The target was a PqqD family protein from Candidatus Altarchaeota, and the sequence used may represent a single domain of it. The binding site lay across two helical stretches, a short strand and neighbouring loops. The binder was a nanobody, numbered here sequentially along its chain rather than by an antibody convention. All structures and outcomes were computed, and no affinity was measured.

The target sequence was: MICPKAKGINKKSTGFKPVLVNDNEKAFIVDPKVFIVWSLCNGKNTIDDIRHKLEHKLGLGKKERIDVNILDVLSSLERIGLIEDQKLPAAT

The starting nanobody was: QVQLVESGGGLVQAGGSLRLSCAASRRTFDDYVMAWFRQAPGKEREFVAKIGGYRDYTTYGDSVKGRFTISRDKGKNTVYLQMDSLKPEDTAVYYCAARSLLGFGDSPSKFKYWGQGTQVTVSS

Backbone model:
Amino acid sequence: MICPKAKGINKKSTGFKPVLVNDNEKAFIVDPKVFIVWSLCNGKNTIDDIRHKLEHKLGLGKKERIDVNILDVLSSLERIGLIEDQKLPAAT
Amino acid sequence: QVQLVESGGGLVQAGGSLRLSCAASRRTFDDYVMAWFRQAPGKEREFVAKIGGYRDYTTYGDSVKGRFTISRDKGKNTVYLQMDSLKPEDTAVYYCAARSLLGFGDSPSKFKYWGQGTQVTVSS
């Protein structure tokens, strides 16, 4: 069971675009939905928990699913050092 | 800034196979999600497949899942779309596109860079 854990910090800004800073002090402007995923990476949520919580925050019905693979988002965050190395599953 | 050039389109009989290629002008694949979209006459651009992220995670549109395979060769800065079991409804202009790794979603509006497209025609 994989429970992603975030690295880095959220840099507060007066703008509406979230900014995350990794442990190498590089700053990244991320999509708000990517920011939500990152903020849910607390080491206690499974990938499925993250998907459901994101869908809830976006106001999607229980029958609707986000048209995006959460593993794709997590792999992008891992690539830039914003989550701990999780040994994510191989692509389908 | 990133230029994408598709190739490999053509005419093929139903049940056949075709492989599309998308060459990128720079070795920036590590920073982008690469995708294929298609547009049939009179229809809106439809998501086909994407590849990206640290482990080359892939996602497919429902209509092509199990028949199409997206892949890439980082050494050649090239993304491929292997299309098997082709059907007449796969007839479209196929576009290669790229967006930031830190973007979200598969709608065409999320993709910044586009190729000019390559025609695929599947005859019955």
């Amino acid at each position: 069971m994989i429970c992603p854990k975030a690295k880095g910090i959220n840099k507060k800004s007066t703008g509406f675009k979230p900014v995350l800073v990794n442990d190498n002090e590089k700053a990244f402007i991320v999509d708000p939905k990517v920011f939500i995923v990152w903020s849910l990476c607390n080491g206690k949520n499974t990938i499925d928990d993250i998907r459901h919580k994101l869908e809830h925050k976006l106001g999607l019905g229980k029958k609707e699913r986000i048209d995006v693979n959460i593993l794709d988002v997590l792999s992008s965050l891992e690539r830039i050092g914003l989550i701990e190395d999780q040994k994510l599953p191989a692509a389908t | 800034q990133v230029q994408l050039v598709e190739s490999g389109g053509g005419l093929v009989q139903a049940g056949g196979s075709l492989r599309l290629s998308c060459a990128a002008s720079r070795r920036t694949f590590d920073d982008y999600v690469m995708a294929w979209f298609r547009q049939a006459p009179g229809k809106e651009r439809e998501f086909v497949a994407k590849i990206g992220g640290y482990r080359d995670y892939t996602t497919y549109g429902d209509s092509v899942k199990g028949r199409f395979t997206i892949s890439r060769d980082k050494g050649k800065n090239t993304v491929y779309l292997q299309m098997d079991s082709l059907k007449p409804e796969d007839t479209a202009v196929y576009y290669c596109a790229a967006r930031s790794l830190l973007g979200f979603g598969d709608s065409p509006s999320k993709f910044k860079y586009w190729g000019q497209g390559t025609q695929v025609t599947v005859s019955s």

Each variant was made from, and compared with, the best design so far, termed the incumbent.

For the D30G and F104N variant, predicted affinity declined sharply, and no reliable pose emerged. The binder's Asp30, in CDR1, had only grazed target Arg79, but Phe104, in CDR3, had rested against target Asp31, Lys33, Val34, Leu54, Val68 and Val73. A small polar amide probably suited this largely hydrophobic patch poorly, although the edits were not separated.

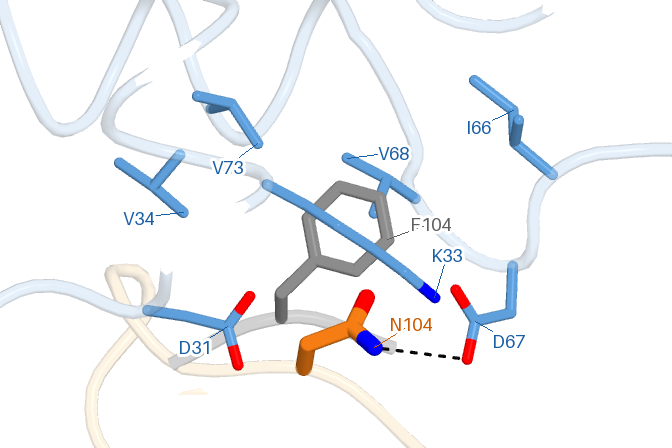
F104N is shown near target Lys33, Val34, Val68 and Val73, with the old side chain gray, the new one orange and target residues blue. These views use one predicted model apiece and draw its polar contacts as dashes; a bond that most other predictions lack is treated as absent in the text.

Modelled affinity after D56I and L102H stood far below that of the incumbent, and the binder could not be placed with confidence. Its Asp56, in CDR2, had merely brushed target Ala91. Leu102, in CDR3, had packed against target Phe28, Val30 and Ile80 while hydrogen bonding, backbone to backbone, with target Asp31. Histidine may have been too polar for those nonpolar neighbours.

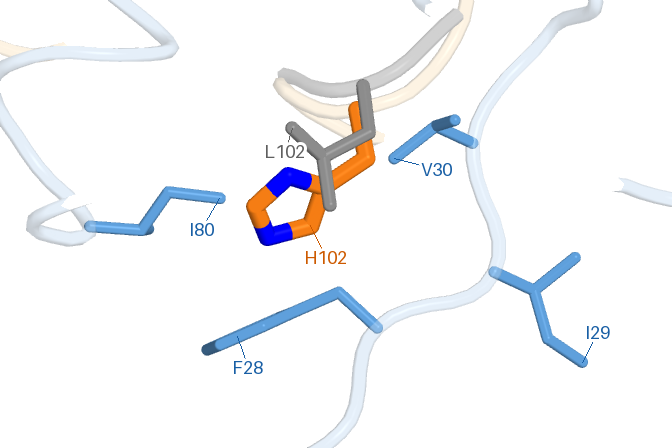
L102H is shown with target Phe28, Val30 and Ile80, overlaid on the earlier pose.

The computed verdict on G52K and F104Y was much weaker binding, with no dependable pose. The binder's Gly52, in CDR2, had lain at the edge of target Asp72. Lysine might have complemented that acid, but it added a charge near the binder's Lys50, while tyrosine brought a hydroxyl to the hydrophobic patch. Either could have been responsible.

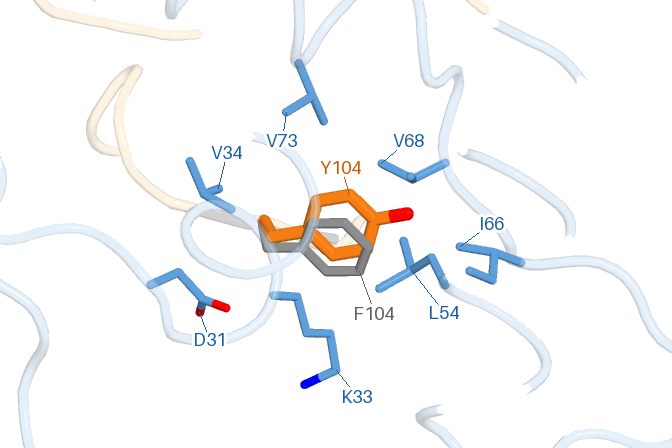
F104Y is shown with target Val34, Leu54 and Val73, overlaid on the earlier pose.

The Y54F and L102R variant was expected to bind less tightly than the incumbent, and its placement was uncertain. The binder's Tyr54, in CDR2, had lain against target Ser75, Glu78 and Arg79. It lost only a hydroxyl, so the charge introduced among the nonpolar neighbours of binder position 102 seemed the likelier cause.

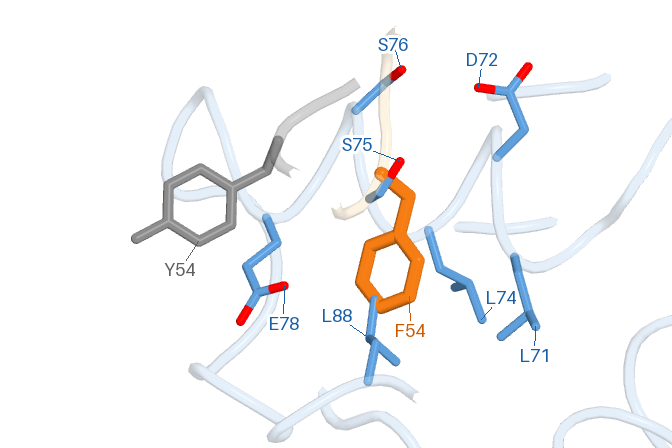
Y54F is shown with target Ser75 and Glu78, overlaid on the earlier pose.

With R99Y and F104Y in place, predicted binding was far weaker, and the pose was unresolved. The binder's Arg99, in CDR3, had formed a salt bridge with target Asp72 that tyrosine could not reproduce. The recurrence of F104Y cast suspicion on that edit without isolating it.

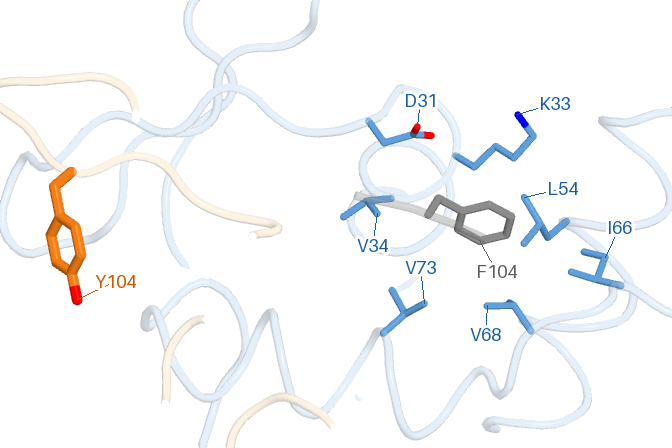
F104Y is shown with target Lys33, Val34 and Val73, overlaid on the earlier pose.

Introducing L102V and F104R gave much looser predicted binding and no trustworthy pose. Valine kept binder position 102 hydrophobic, whereas arginine brought a positive charge to a patch lined by target valines and Lys33, plausibly the greater disruption.

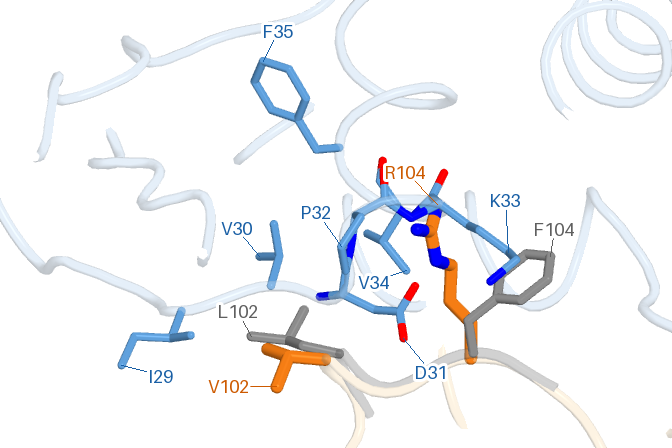
F104R and L102V are shown with target Val30, Asp31, Lys33 and Val34, overlaid on the earlier pose.

For the R99Q and F104M variant, computed affinity fell steeply, and the binder's position was unclear. Glutamine lacked the charge needed for the bridge to target Asp72, and methionine, although nonpolar, replaced a rigid ring with a flexible chain. Their effects could not be distinguished.

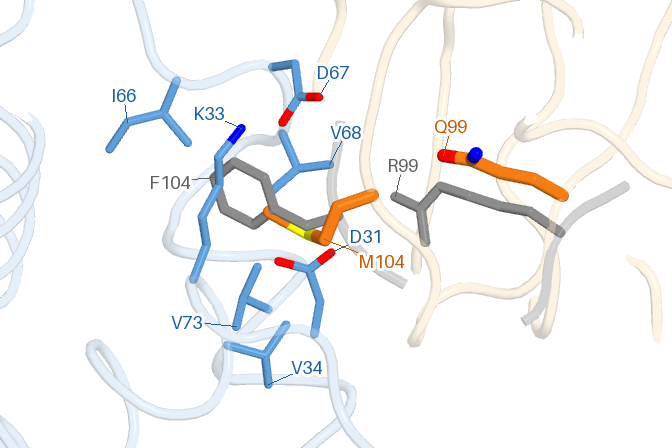
F104M, from the variant also carrying R99Q, is shown with target Lys33, Val34, Val68 and Val73.

Predicted affinity after Y54D and Y57R stood well below that of the incumbent, by a large margin and without a credible pose. The binder's Tyr57, in CDR2, had covered target Leu71, Asp72, Ser75, Leu88, Pro89 and Ala91 and hydrogen bonded to the Pro89 backbone. Replacing both rings with charges presumably sacrificed broad packing, and the new aspartate risked repulsion from target Glu78.

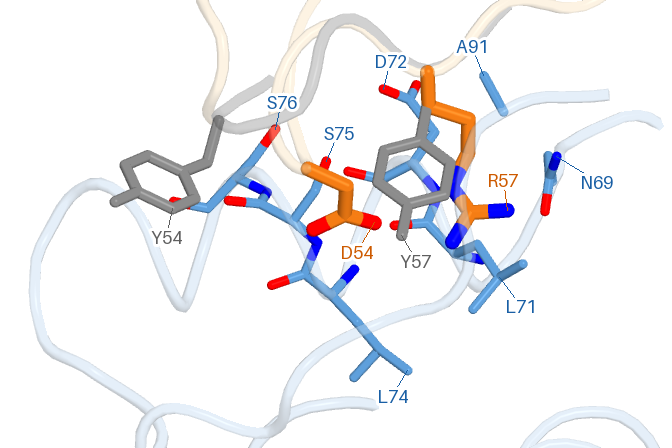
Y57R and Y54D are shown with target Leu71, Asp72 and Ser75, overlaid on the earlier pose.

The modelled verdict on L101V and L102P was a severe weakening, with no convincing complex. The binder's Leu101, in CDR3, had packed on target Ser76 and hydrogen bonded to it through the backbone. Proline, which lacks an amide hydrogen and restricts the chain, may have disturbed the adjacent backbone pairing with target Asp31.

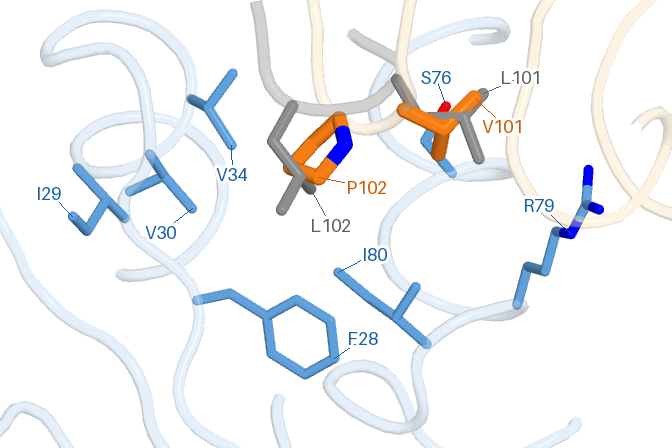
L102P and L101V are shown with target Phe28, Val30, Ser76 and Ile80.

The G52L and L102V variant was expected to bind more tightly, and it became the incumbent. Where glycine had scarcely reached the target, the binder's Leu52 packed against target Asp72 and Ser75. Val102 gave up target Ile80 but retained Phe28, Val30 and the backbone bond to Asp31. The added packing offered a plausible, though unisolated, explanation. The tolerance of valine also pointed to F104R as the source of the earlier loss.

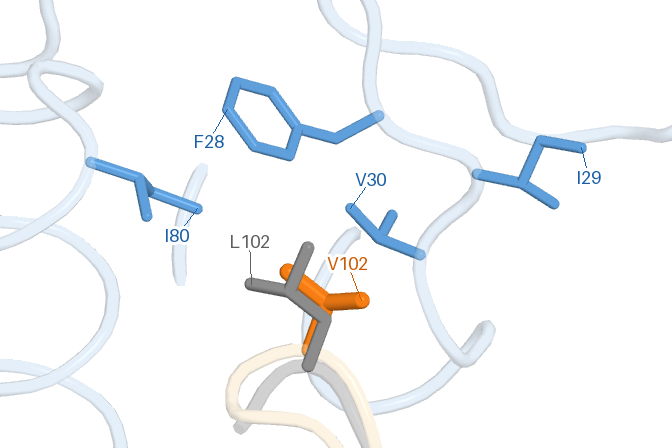
L102V is shown with target Phe28, Ile29, Val30 and Ile80.

With D56S and G103E in place, modelled binding was stronger, and both edits were carried forward. The binder's Ser56 brushed target Ala91 as aspartate had. In CDR3, Glu103 replaced a glycine that had grazed target Asp31 and Val34, and sat close to the like charge of Asp31. Elsewhere, the binder's Lys110 gained a salt bridge to that aspartate, and Tyr57 lost its packing on target Asp72. The new bridge may have offset the repulsion, but the contacts explained the gain only partly.

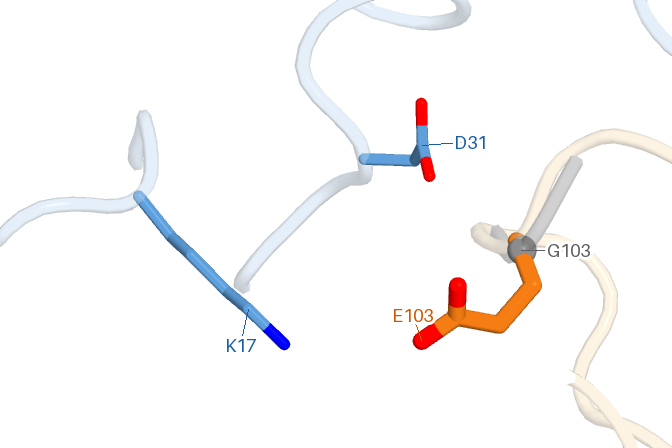
G103E is shown with target Lys17 and Asp31.

Introducing D31E and L52Y gave far looser predicted binding. The binder's Asp31, in CDR1, had formed a salt bridge with target Arg79; glutamate held no steady contact, although the binder's Asp30 took up that pairing. Tyr52 kept the packing of leucine and added a hydrogen bond to target Asp72. However, the binder's Arg55 lost target Leu88 and the Gln86 backbone, and Tyr57 exchanged target Leu71 for Ala90, suggesting that the larger ring had displaced CDR2.

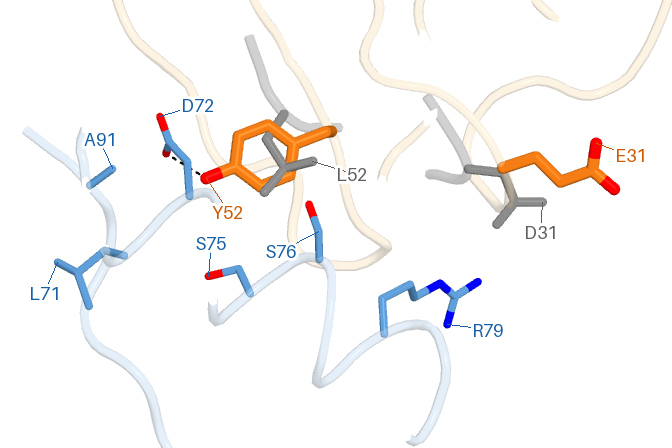
L52Y and D31E are shown with target Asp72, Ser75 and Arg79.

For the R55F and F104E variant, predicted affinity dropped heavily, and no pose could be trusted. The binder's Arg55, in CDR2, had packed on target Ser75 and Leu88, formed a salt bridge with Glu78 and hydrogen bonded to the Gln86 backbone. Phenylalanine could supply neither polar interaction, while glutamate brought an acid to the hydrophobic patch beside target Asp31. Both probably contributed.

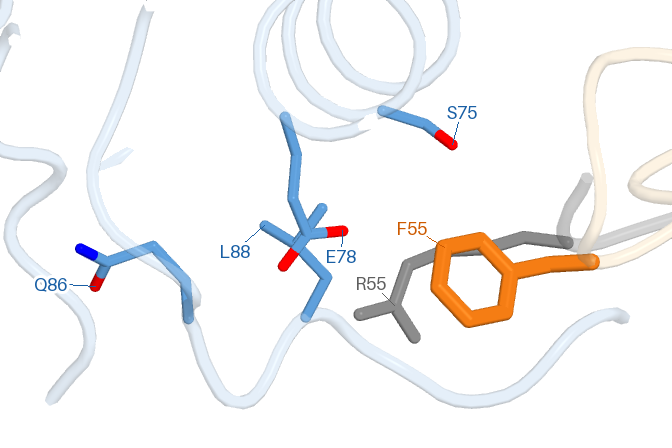
R55F is shown with target Ser75, Glu78, Gln86 and Leu88, overlaid on the earlier pose.

Computed affinity after L101A and V102T stood below that of the incumbent. The binder's Leu101 had packed on target Ser76 and Arg79, whereas alanine only skimmed Ser76 and Ile80. Thr102 preserved the contacts of valine and added a hydrogen bond to the target Ile29 backbone. Salt bridges rearranged, and the binder's Tyr54 and Arg55 lost target Arg79 and Glu78 respectively. Reduced bulk at binder position 101 may have unsettled these contacts.

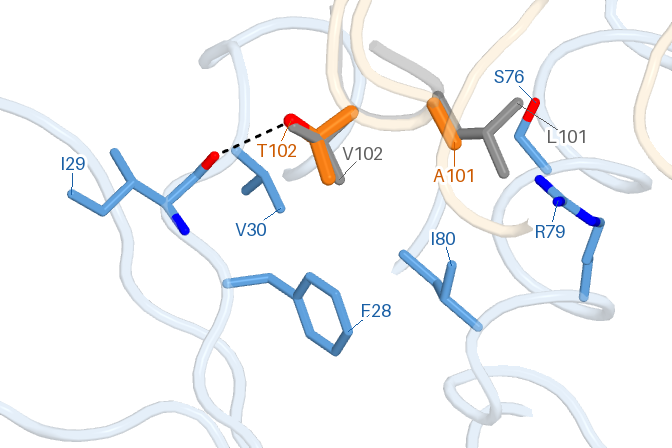
V102T and L101A are shown with target Phe28, Ile29, Val30, Ser76 and Arg79.

The predicted verdict on F104V and D106E was little change, and the incumbent was retained. The binder's Val104 touched target Asp31, Lys33 and Val68 but lacked the ring's contacts with Leu54, Asn69 and Val73. Glu106, in CDR3, lost a marginal contact with target Asn69. A new salt bridge from the binder's Glu103 to target Lys17, and a restored backbone bond from Leu101 to target Ser76, may have compensated. An aromatic ring was evidently dispensable in this background.

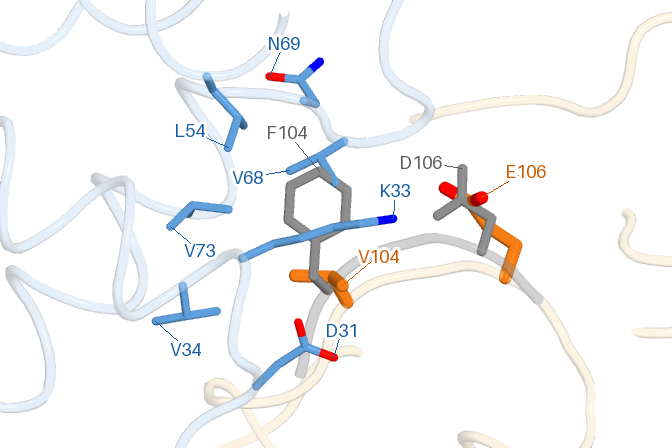
F104V and D106E are shown with target Asp31, Lys33, Val68 and Asn69.

The Y57T and L101I variant was expected to bind less tightly. The binder's Thr57 retained only target Ala91, giving up Leu71, Ser75 and both the packing and hydrogen bond at Pro89. Ile101 kept the packing of leucine and made a backbone bond to target Ser76, although Val102 slipped from target Phe28. Loss of the tyrosine's reach was the more probable cause.

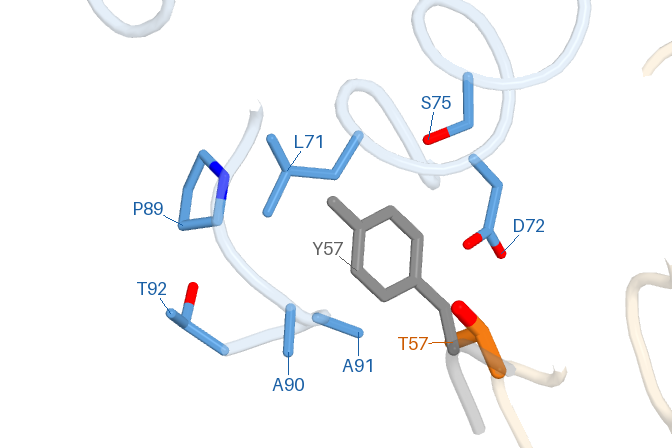
Y57T is shown with target Leu71, Ser75, Pro89 and Ala91.

With G53V and P108A in place, computed binding was stronger, and this variant became the incumbent. Neither binder position, in CDR2 and CDR3 respectively, made steady contact before or after. The binder's Val102 gained packing on target Ile29, while Tyr57 lost packing on target Pro89. Altered loop conformations were a possible cause, but direct contacts did not account for the result.

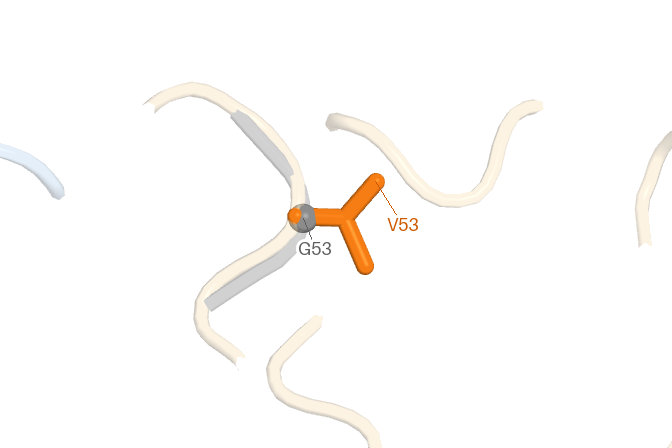
G53V is shown with no target residue near enough to be drawn.

Introducing F29L and D30S left predicted binding about the same, and the edits were not kept. Binder position 29, in CDR1, made no steady contact with either side chain. Ser30 replaced a glancing contact with a backbone hydrogen bond to target Arg79, perhaps balanced by Val102 losing target Ile29.

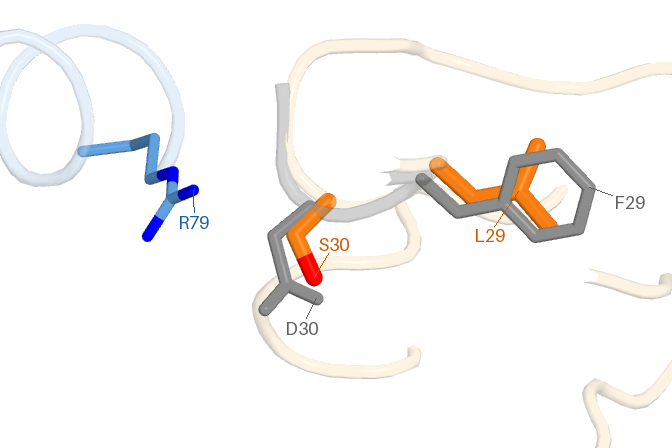
D30S and F29L are shown with target Arg79.

For the D30S and S109D variant, modelled affinity held steady, and the incumbent remained. The binder's Ser30 grazed target Arg79 as aspartate had, position 109 in CDR3 made no lasting contact before or after, and Leu52 lost its packing on target Ser75. Both edited positions appeared peripheral.

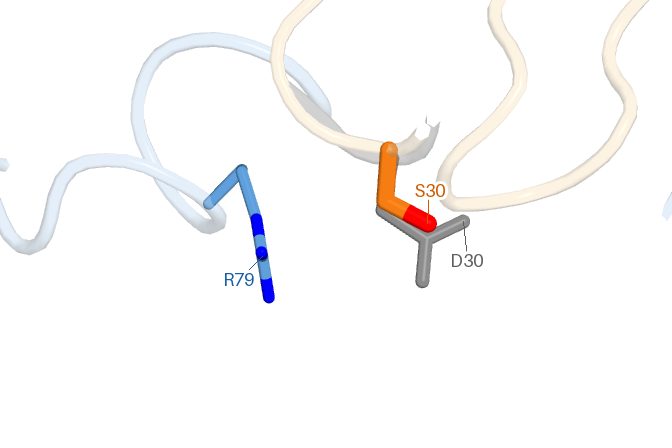
D30S is shown with target Arg79.

The best design overall carried G52L, G53V, D56S, L102V, G103E and P108A. It had a confidently modelled interface and was predicted to bind far better than the starting nanobody.

Its sequence was: QVQLVESGGGLVQAGGSLRLSCAASRRTFDDYVMAWFRQAPGKEREFVAKILVYRSYTTYGDSVKGRFTISRDKGKNTVYLQMDSLKPEDTAVYYCAARSLVEFGDSASKFKYWGQGTQVTVSS

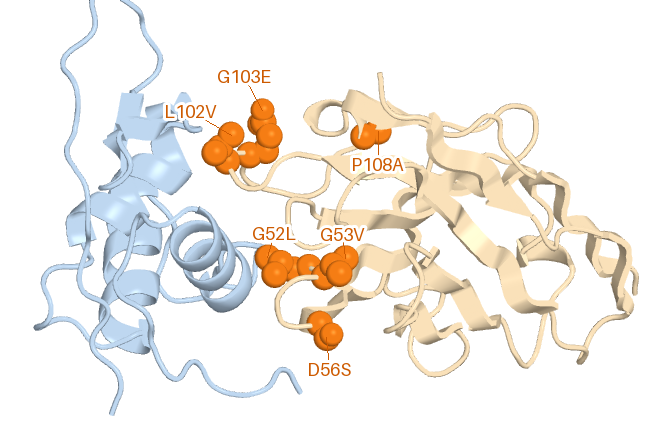
The final complex is shown with the target pale blue, the binder pale orange and side chains differing from the start as orange spheres.

Taken together, and allowing that edits always came in pairs, the predictions favored compact hydrophobic packing in CDR3. Binder position 101 suited leucine against target Ser76 and Arg79, and position 102 suited valine or leucine against target Phe28 and Val30, with its backbone free to pair with target Asp31. Position 104 suited phenylalanine, with valine tolerated. In CDR2, the predictions favored leucine at 52 against target Asp72 and Ser75, tyrosine at 54 over target Glu78 and Arg79, and tyrosine at 57 spanning target Leu71 to the Pro89 backbone. Complementary charges surrounded this packing: the binder's Asp31, Lys50, Arg55 and Lys110 paired with target Arg79, Asp72, Glu78 and Asp31 respectively.

The predictions disfavored variants with polar or charged residues at binder positions 102 and 104, proline at 102, methionine at 104, lysine or tyrosine at 52, alanine at 101, or replacements for Arg55, Tyr57 or Arg99. Positions 29, 30, 106 and 109 appeared more permissive, while edits away from the contact surface could still improve predicted binding.